Reading a nanobody's grip on a MOSC domain, one substitution at a time

The target is a MOSC domain-containing protein from Planctomycetota, and the binder is a nanobody, a single antibody domain that reaches its target mainly through three loops, CDR1 to CDR3.

Target sequence: MLLDTPENLRRTQETPGMYDTLPQQIRIGRVVGIAVRTGPGAPMKELDEVLAATDGGLEGDNPSSPRRGVTLISQPQWTKANEELGSDLPWHTRRANVLVDASSLGDLIGATIALGDVLVRVEGETRPCAVMDAAHAGLLNALKPDCRGGVHGHILAGGRIRIGTEVRRVE
Starting nanobody sequence: QVQLVESGGALVQPGGSLRLSCAASGFTVSGSSMRWYRQAPGKEREWVAGMYGKLGITSYEDSVKGRFTISRDDARNTVYLQMNSLKPEDTAVYYCNVIRSRNYWGQGTQVTVSS

Computed backbone of the complex, before any changes:
């Protein structure tokens, strides 16, 4: 078990290689939903698992760039947006890839997270646009506070993501 | 308003079969992504099977593939889990699930596989 000291080990060689020493990891939550885009404006396709490509996107998805290889939203924050609107919209109305049961995701911007064996550098907030109001009046503004629109990231190491996959902050 | 009610759990011998039901209200199961989970004593709740979208594409956790079948009856707004070739490790409380604005769960139904 690693010590609780929050210190990342670097590639500097003072001890055995980096593969023998893991950085401190904090459990964030679990993957509870997976969806991919089937085309521009087309309905989302929900999945039980998906392959993530290093420096790319999710299989079957259409990411705009590697910087936005995957998008994530918080299930509790989605709930809160709907409570404010008096609605009960399916989570993939947001058109995001991964639903996580973590209370919020905004503090992860700039960090690296692990979705099981998949590593993602969280690059920024996925800001909602006018398409959200087309889906439901008021949804755009309900998603603006507290990074409710979710976050996007660059897939640093690919692999398979499944429902139930643990999400951890690595660095 | 959204409600999921599971039923059909029972005590069965190894090798037996059971059919679980999940009666849904407050939304339509057709077009939704419906899932079954289970929770064994002392373990975390784990995903078992899913039926996704209007086409009803199904998916299964590896240990149940070929033994369990998820299905639905759109007219009765009900989802089923047919469990065959039951093993002691299938012993758990089984839950029906849908994610909308919230992560909705039923109360669960106990399945016990024991001689």

Residues are numbered sequentially along each chain. Structures and outcomes alike are computed: a structure prediction model supplies the poses, and its confidence in the interface stands in for the effect of each change. Nothing here is measured, and whether any of these designs really binds is unknown.

The site on the target is a patchwork of charge and grease. One loop, K45 to D48, offers a lysine followed by acidic E46 and D48. A second, S87 to P90, presents acidic D88 beside a proline. Helical residues Q75, W78, T79, N82 and E83 line one side, with W91 close by, and strands contribute R27, R30, V32 and L99.

In the starting design, CDR3 does much of the work. Binder R100 forms a salt bridge with target D88, S101 hydrogen-bonds to T79 and D88, R102 pairs with E83, and Y104 hydrogen-bonds to D88. In CDR2, Y52 packs against E46, L47 and D48, while S59 hydrogen-bonds to D48. S33 in CDR1 hydrogen-bonds to E46, and framework E44 pairs with R30.

The first candidate carries two CDR3 substitutions, R100F and Y104L. Predicted affinity decreases sharply, and the starting design remains the running best. R100 had been bonded to D88 by charge and hydrogen bond, and Y104 had added a hydrogen bond to the same residue. Neither phenylalanine nor leucine can replace those polar side-chain contacts, which probably contributes to the loss. The model no longer settles on a clear placement for the binder.

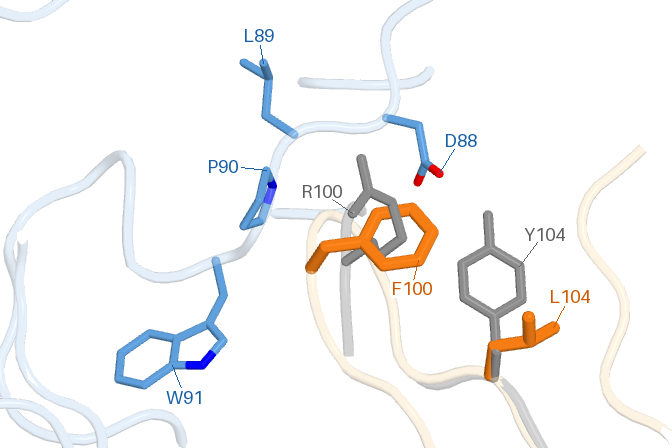
Close-up of R100F and Y104L laid onto the earlier design's pose, with the old side chains gray, the new ones orange, and target residues D88, L89, P90 and W91 blue. These views use one predicted model apiece and draw its polar contacts as dashes; the description keeps to bonds found in a majority of the models.

The next candidate makes R100F alone, still on the starting design. Predicted affinity again decreases sharply, so nothing is carried forward. The arginine's salt bridge with D88 has no equivalent in an uncharged phenylalanine, and losing it is a plausible cost. With Y104 intact, this substitution is enough by itself to unsettle the predicted pose.

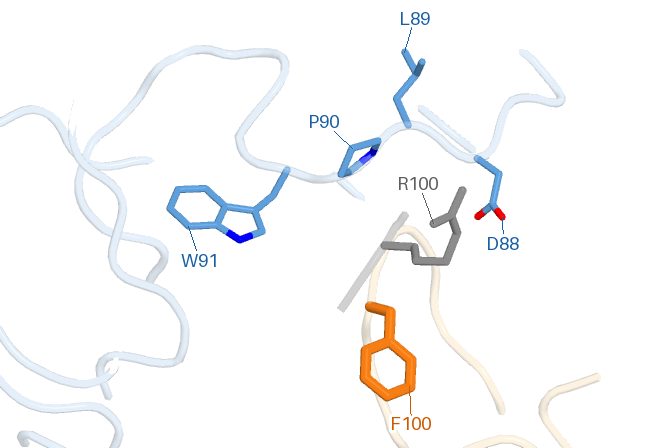
Close-up of R100F, with target residues D88, L89, P90 and W91.

R100N and R102L come together in the following candidate, changing both CDR3 arginines. Predicted affinity decreases sharply and the running best stands. The original pair faces two acidic target residues, R100 at D88 and R102 at E83. Both positive charges are now gone, a likely reason for the decline, although the pair cannot show which loss matters more. The binder's placement becomes uncertain.

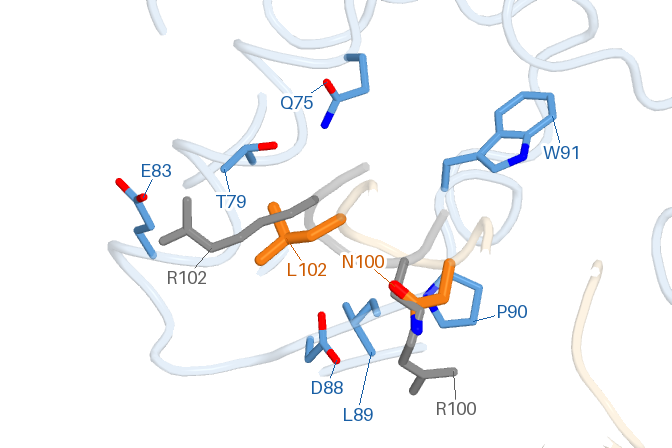
Close-up of R100N and R102L laid onto the earlier design's pose, with target residues including Q75, T79, E83 and D88.

Another candidate combines Y52E in CDR2 with S101G in CDR3. Its predicted affinity decreases sharply, leaving the starting design in front. Y52 had packed over E46, L47 and D48; a glutamate there brings negative charge towards two acidic residues, which may well be unfavorable. S101G also removes the serine side chain that hydrogen-bonded to D88. The two effects cannot be separated, and no dependable pose emerges.

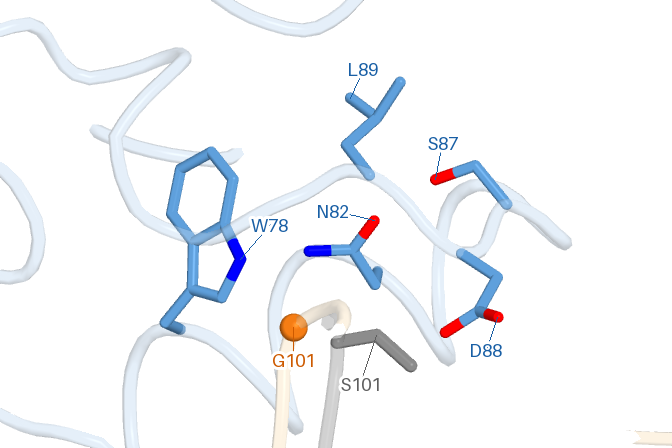
Close-up of S101G laid onto the earlier design's pose, with target residues W78, N82, S87, D88 and L89.

I57D and S101F are tried together next. Predicted affinity decreases sharply, and the starting design is kept. I57, in CDR2, had made no steady contact with the target, whereas S101 sat among T79, N82, D88 and L89. Phenylalanine is much larger than serine and lacks its hydroxyl, so a poor fit at 101 is a reasonable suspicion, but this pair does not isolate it. The predicted placement is again unreliable.

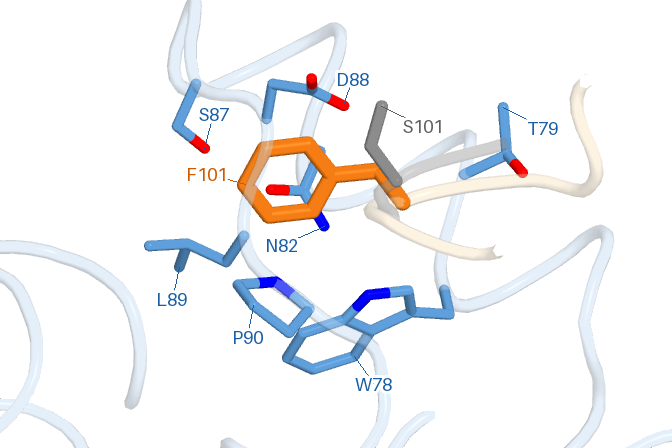
Close-up of S101F laid onto the earlier design's pose, with target residues including W78, T79, N82, D88 and P90.

The next candidate puts Y52N in CDR2 together with R100F in CDR3. Predicted affinity increases, and this double variant becomes the running best. N52 hydrogen-bonds to the backbone of E46 in place of the tyrosine's packing. F100 gives up the salt bridge but still packs on D88 and P90, and its backbone now bonds with that of W91. Elsewhere, N103 gains a hydrogen bond to Q75 while S59 loses its bond to D48. R100F fared badly alone, so the gain belongs to the combination; Y52N by itself is untested. One inference is that the new contacts together compensate for the lost charge pair.

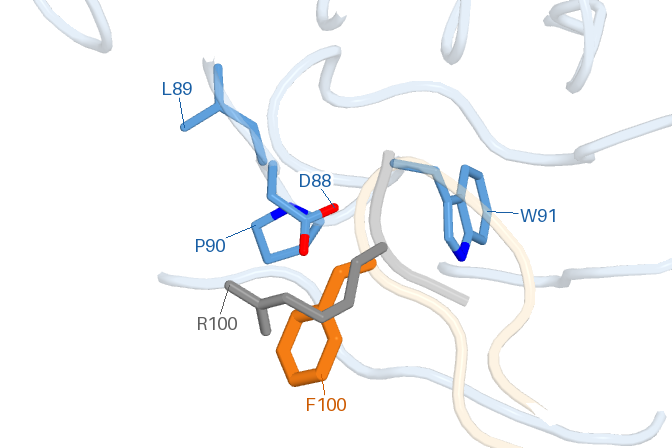
Close-up of R100F in the double variant, with target residues D88, L89, P90 and W91.

From this new base, a candidate takes S33I in CDR1 and Y104W in CDR3. Predicted affinity decreases sharply, and the Y52N, R100F design stays the running best. S33 had rested against E46, and Y104 had both packed on D88 and hydrogen-bonded to it. Isoleucine places a greasy side chain beside an acidic one, a plausible mismatch, while tryptophan adds bulk at 104. Which of them does the damage is unresolved, and the pose is no longer clear.

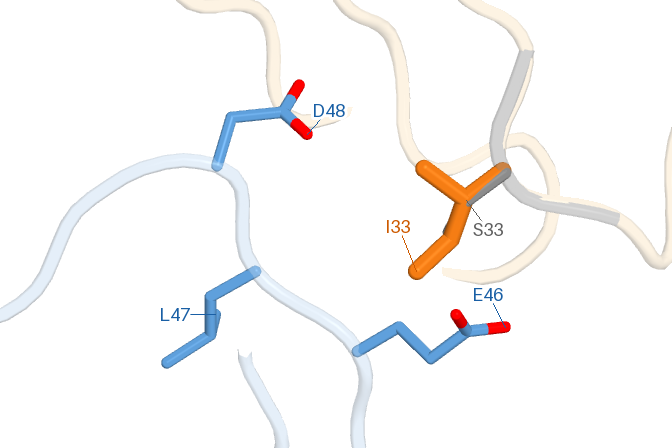
Close-up of S33I laid onto the earlier design's pose, with target residues E46, L47 and D48.

M51F, a single CDR2 substitution, swaps one hydrophobic side chain for another. Predicted affinity increases, and the phenylalanine is carried forward. Both the old methionine and the new phenylalanine make only marginal contact with D48, so the listed contacts do not explain the improvement.

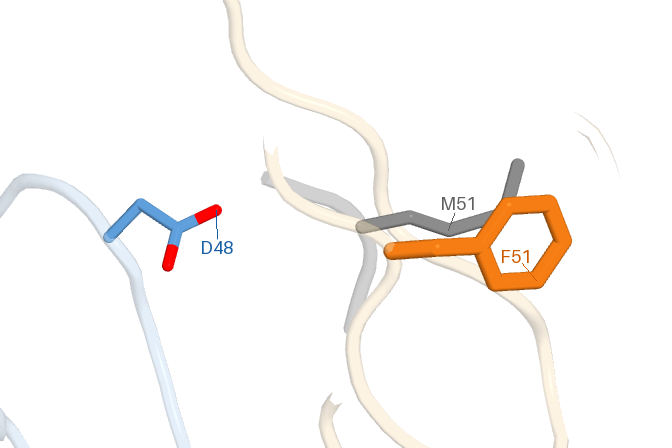
Close-up of M51F, with target residue D48.

Now F100Y and S101D are introduced side by side in CDR3. Predicted affinity decreases sharply, and the running best is unchanged. F100 had packed on D88 and P90, while S101 had hydrogen-bonded to D88 and packed against it. An aspartate at 101 sets a negative charge near the target's own aspartate, and that repulsion is a likely problem. The contribution of F100Y remains unknown, and the model loses a consistent placement.

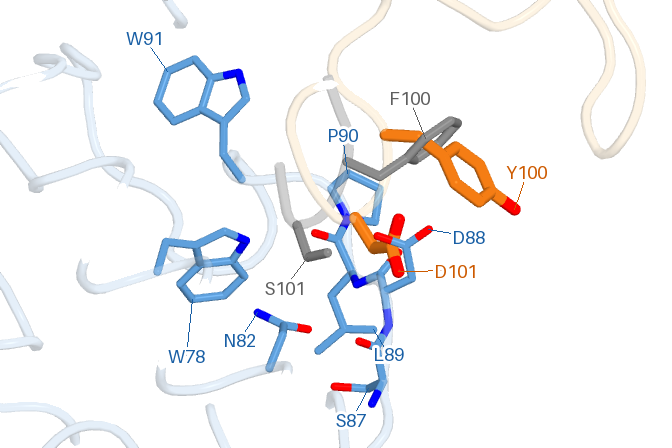
Close-up of F100Y and S101D laid onto the earlier design's pose, with target residues including W78, N82, D88, P90 and W91.

N52H and I57D, both in CDR2, make up the following candidate. Predicted affinity increases, and both substitutions join the running best. N52 had hydrogen-bonded to D48 and packed on E46 and L47; H52 keeps the bond to D48 and packs there instead. I57 had only grazed K45, whereas D57 forms a salt bridge with it. Opposite charges make that new contact an attractive explanation, but the two substitutions were not tested apart. Y37 also gains packing on I163, and S59 regains its hydrogen bond to D48.

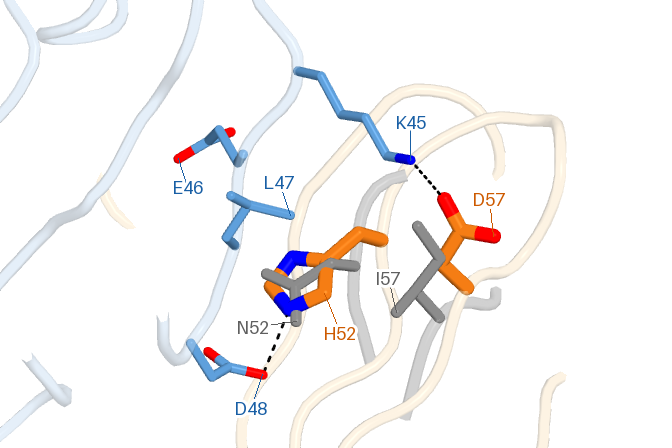
Close-up of N52H and I57D, with target residues K45, E46, L47 and D48.

The same CDR2 stretch changes again with D57L and S59T. Predicted affinity decreases sharply, and neither substitution is retained. T59 preserves both the hydrogen bond and the packing that S59 made with D48. L57, however, replaces the salt bridge to K45 with light touches on K45, E46 and L47. The missing charge pair is the clearest change and a probable contributor, though the test remains a joint one.

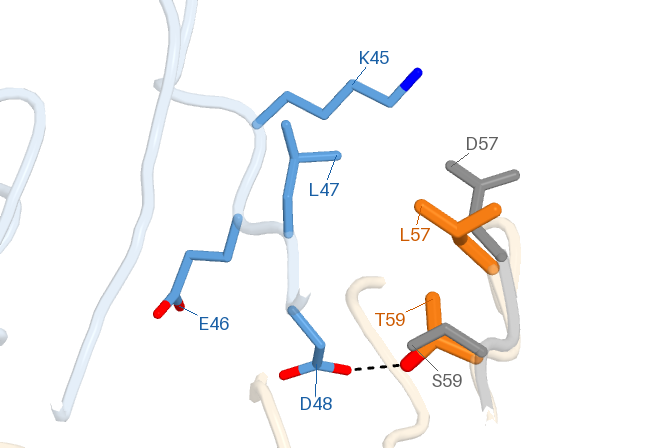
Close-up of D57L and S59T, with target residues K45, E46, L47 and D48.

Another CDR3 pair, R102Y and Y104H, follows. Predicted affinity decreases sharply, and the running best holds. R102 had packed on T79 and paired with E83; Y102 merely grazes Q75, T79 and D88. H104 keeps a hydrogen bond to D88 but loses the tyrosine's packing. R35 gains a salt bridge with E46, yet I99 loses its packing on L99. Losing the positive charge opposite E83 is a reasonable explanation for part of the decline.

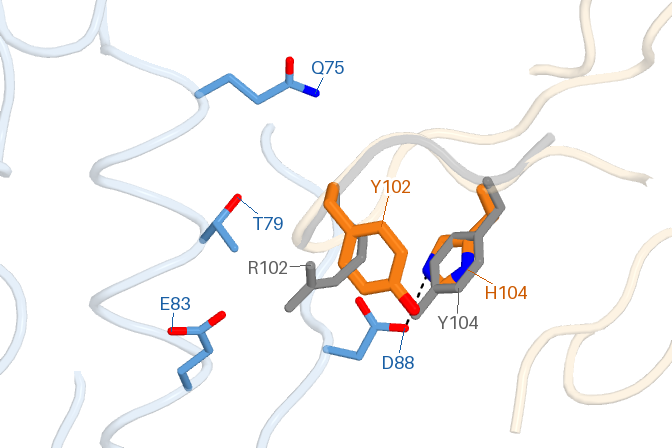
Close-up of R102Y and Y104H, with target residues Q75, T79, E83 and D88.

S101W is tested alone. Predicted affinity decreases sharply, and serine stays at 101. The small serine had packed against N82 and D88 while hydrogen-bonding to D88. Tryptophan is far bulkier, and the likeliest reading is that it does not fit where serine did. The interface is no longer predicted with confidence.

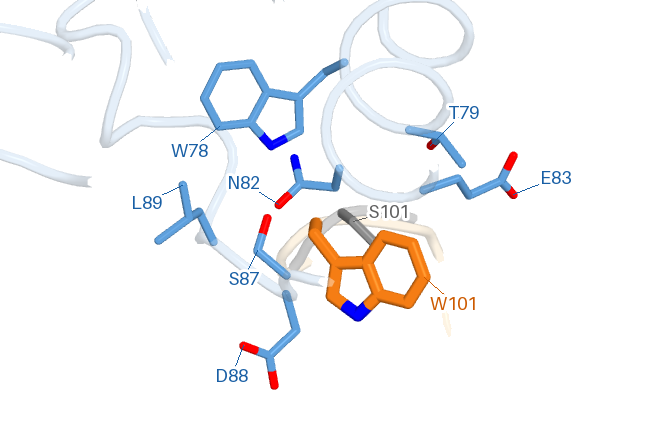
Close-up of S101W, with target residues including W78, T79, N82, E83 and D88.

F100H and Y104F then alter two aromatic positions in CDR3. Predicted affinity decreases sharply, so the earlier residues remain. F100 had packed on D88 and P90, and Y104 had hydrogen-bonded to D88. Phenylalanine at 104 keeps the aromatic ring but lacks the hydroxyl needed for a side-chain hydrogen bond, one possible cost. The effect of histidine at 100 cannot be singled out, and the pose becomes doubtful.

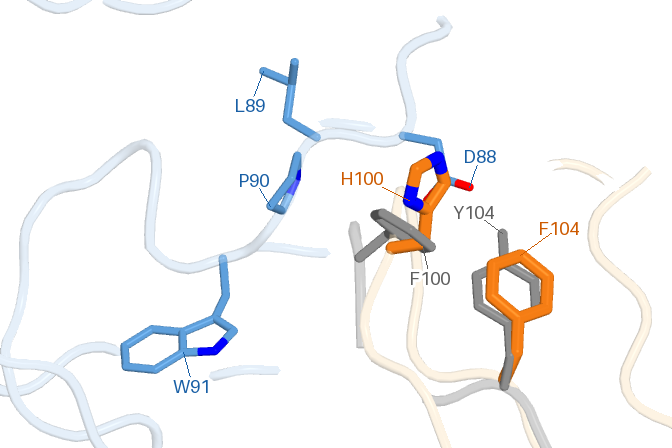
Close-up of F100H and Y104F laid onto the earlier design's pose, with target residues D88, L89, P90 and W91.

D57T in CDR2 is paired with S101R in CDR3. Predicted affinity decreases sharply, and the running best is untouched. Threonine cannot reproduce the aspartate's salt bridge with K45. Arginine brings a charge that could in principle suit D88, but it is much larger than serine, so lack of space may outweigh attraction. The pair leaves both ideas unproven, with no trustworthy placement to inspect.

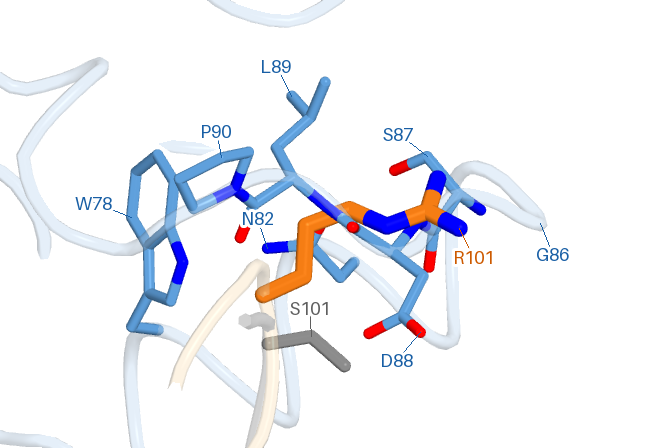
Close-up of S101R laid onto the earlier design's pose, with target residues including W78, N82, S87, D88 and P90.

S101T is a gentler change, keeping the hydroxyl and adding a single methyl group. Even so, predicted affinity decreases sharply, and serine is kept. Threonine can still hydrogen-bond, so lost polarity is a weak explanation; the added bulk is the more likely one, consistent with a tight fit against N82 and D88. Once more, the predicted pose is not dependable.

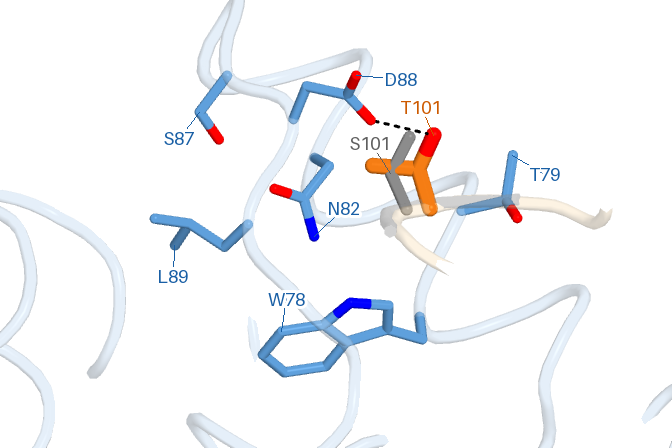
Close-up of S101T, with target residues W78, T79, N82, S87, D88 and L89.

R102N replaces the CDR3 arginine with a shorter, uncharged polar residue. Predicted affinity decreases sharply, and R102 stays. The arginine had packed on T79 and formed a salt bridge with E83, while N102 has only faint contact with Q75, T79 and D88. As a single substitution, it ties the decline to this position, and the lost charge pair is the likely reason.

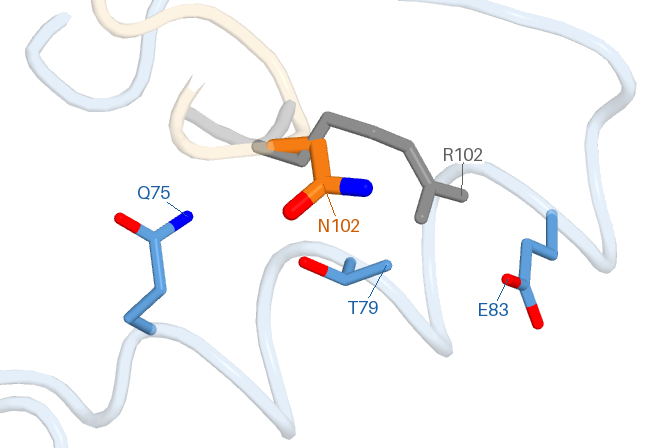
Close-up of R102N, with target residues Q75, T79 and E83.

The overall best is therefore the running best that carries Y52H, R100F, M51F and I57D relative to the start. Its predicted affinity is far higher than that of the starting design, and its interface is modelled with confidence.

Final nanobody sequence: QVQLVESGGALVQPGGSLRLSCAASGFTVSGSSMRWYRQAPGKEREWVAGFHGKLGDTSYEDSVKGRFTISRDDARNTVYLQMNSLKPEDTAVYYCNVIFSRNYWGQGTQVTVSS

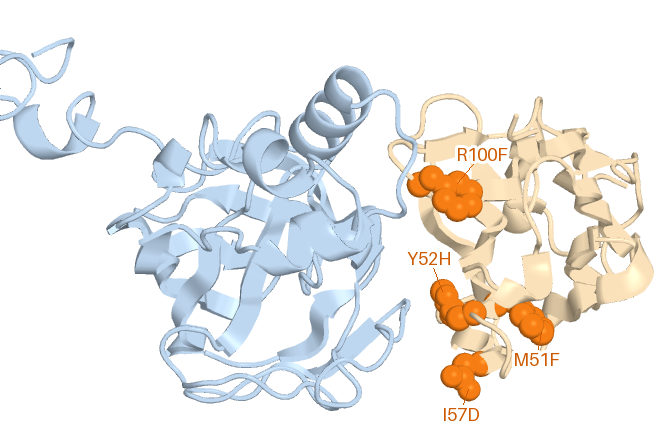
The whole final complex, with the target pale blue, the binder pale orange, and the side chains that differ from the start shown as orange spheres.

What does this target want from a binder? The predictions favor a CDR3 that meets its acidic patches precisely. Position 101 should stay serine: threonine and tryptophan each fail alone, and every other replacement fails in company, which points to a small side chain that can hydrogen-bond to D88. Position 102 favors arginine, opposite E83; asparagine fails alone, and leucine and tyrosine fail within pairs. Tyrosine is the safest choice at 104, where it packs on and hydrogen-bonds to D88, although its replacements were only tested alongside other changes.

Position 100 depends on its surroundings. Phenylalanine packs on D88 and P90 in the best design, yet it fails in the starting design unless Y52N accompanies it. In CDR2, the predictions favor histidine at 52, reaching D48, and aspartate at 57, pairing with K45, though these arrived together. Phenylalanine at 51 also helps, for reasons the contacts do not reveal. Serine at 59 and serine at 33 serve as small polar partners for D48 and E46, and the framework acids E44 and D62 pair with target arginines.

The things to avoid are bulk at 101, loss of positive charge at 102, and, more tentatively, added negative charge facing E46, D48 or D88. A substitution that fails in one background may still succeed in another, so position 100 is best judged together with its neighbors.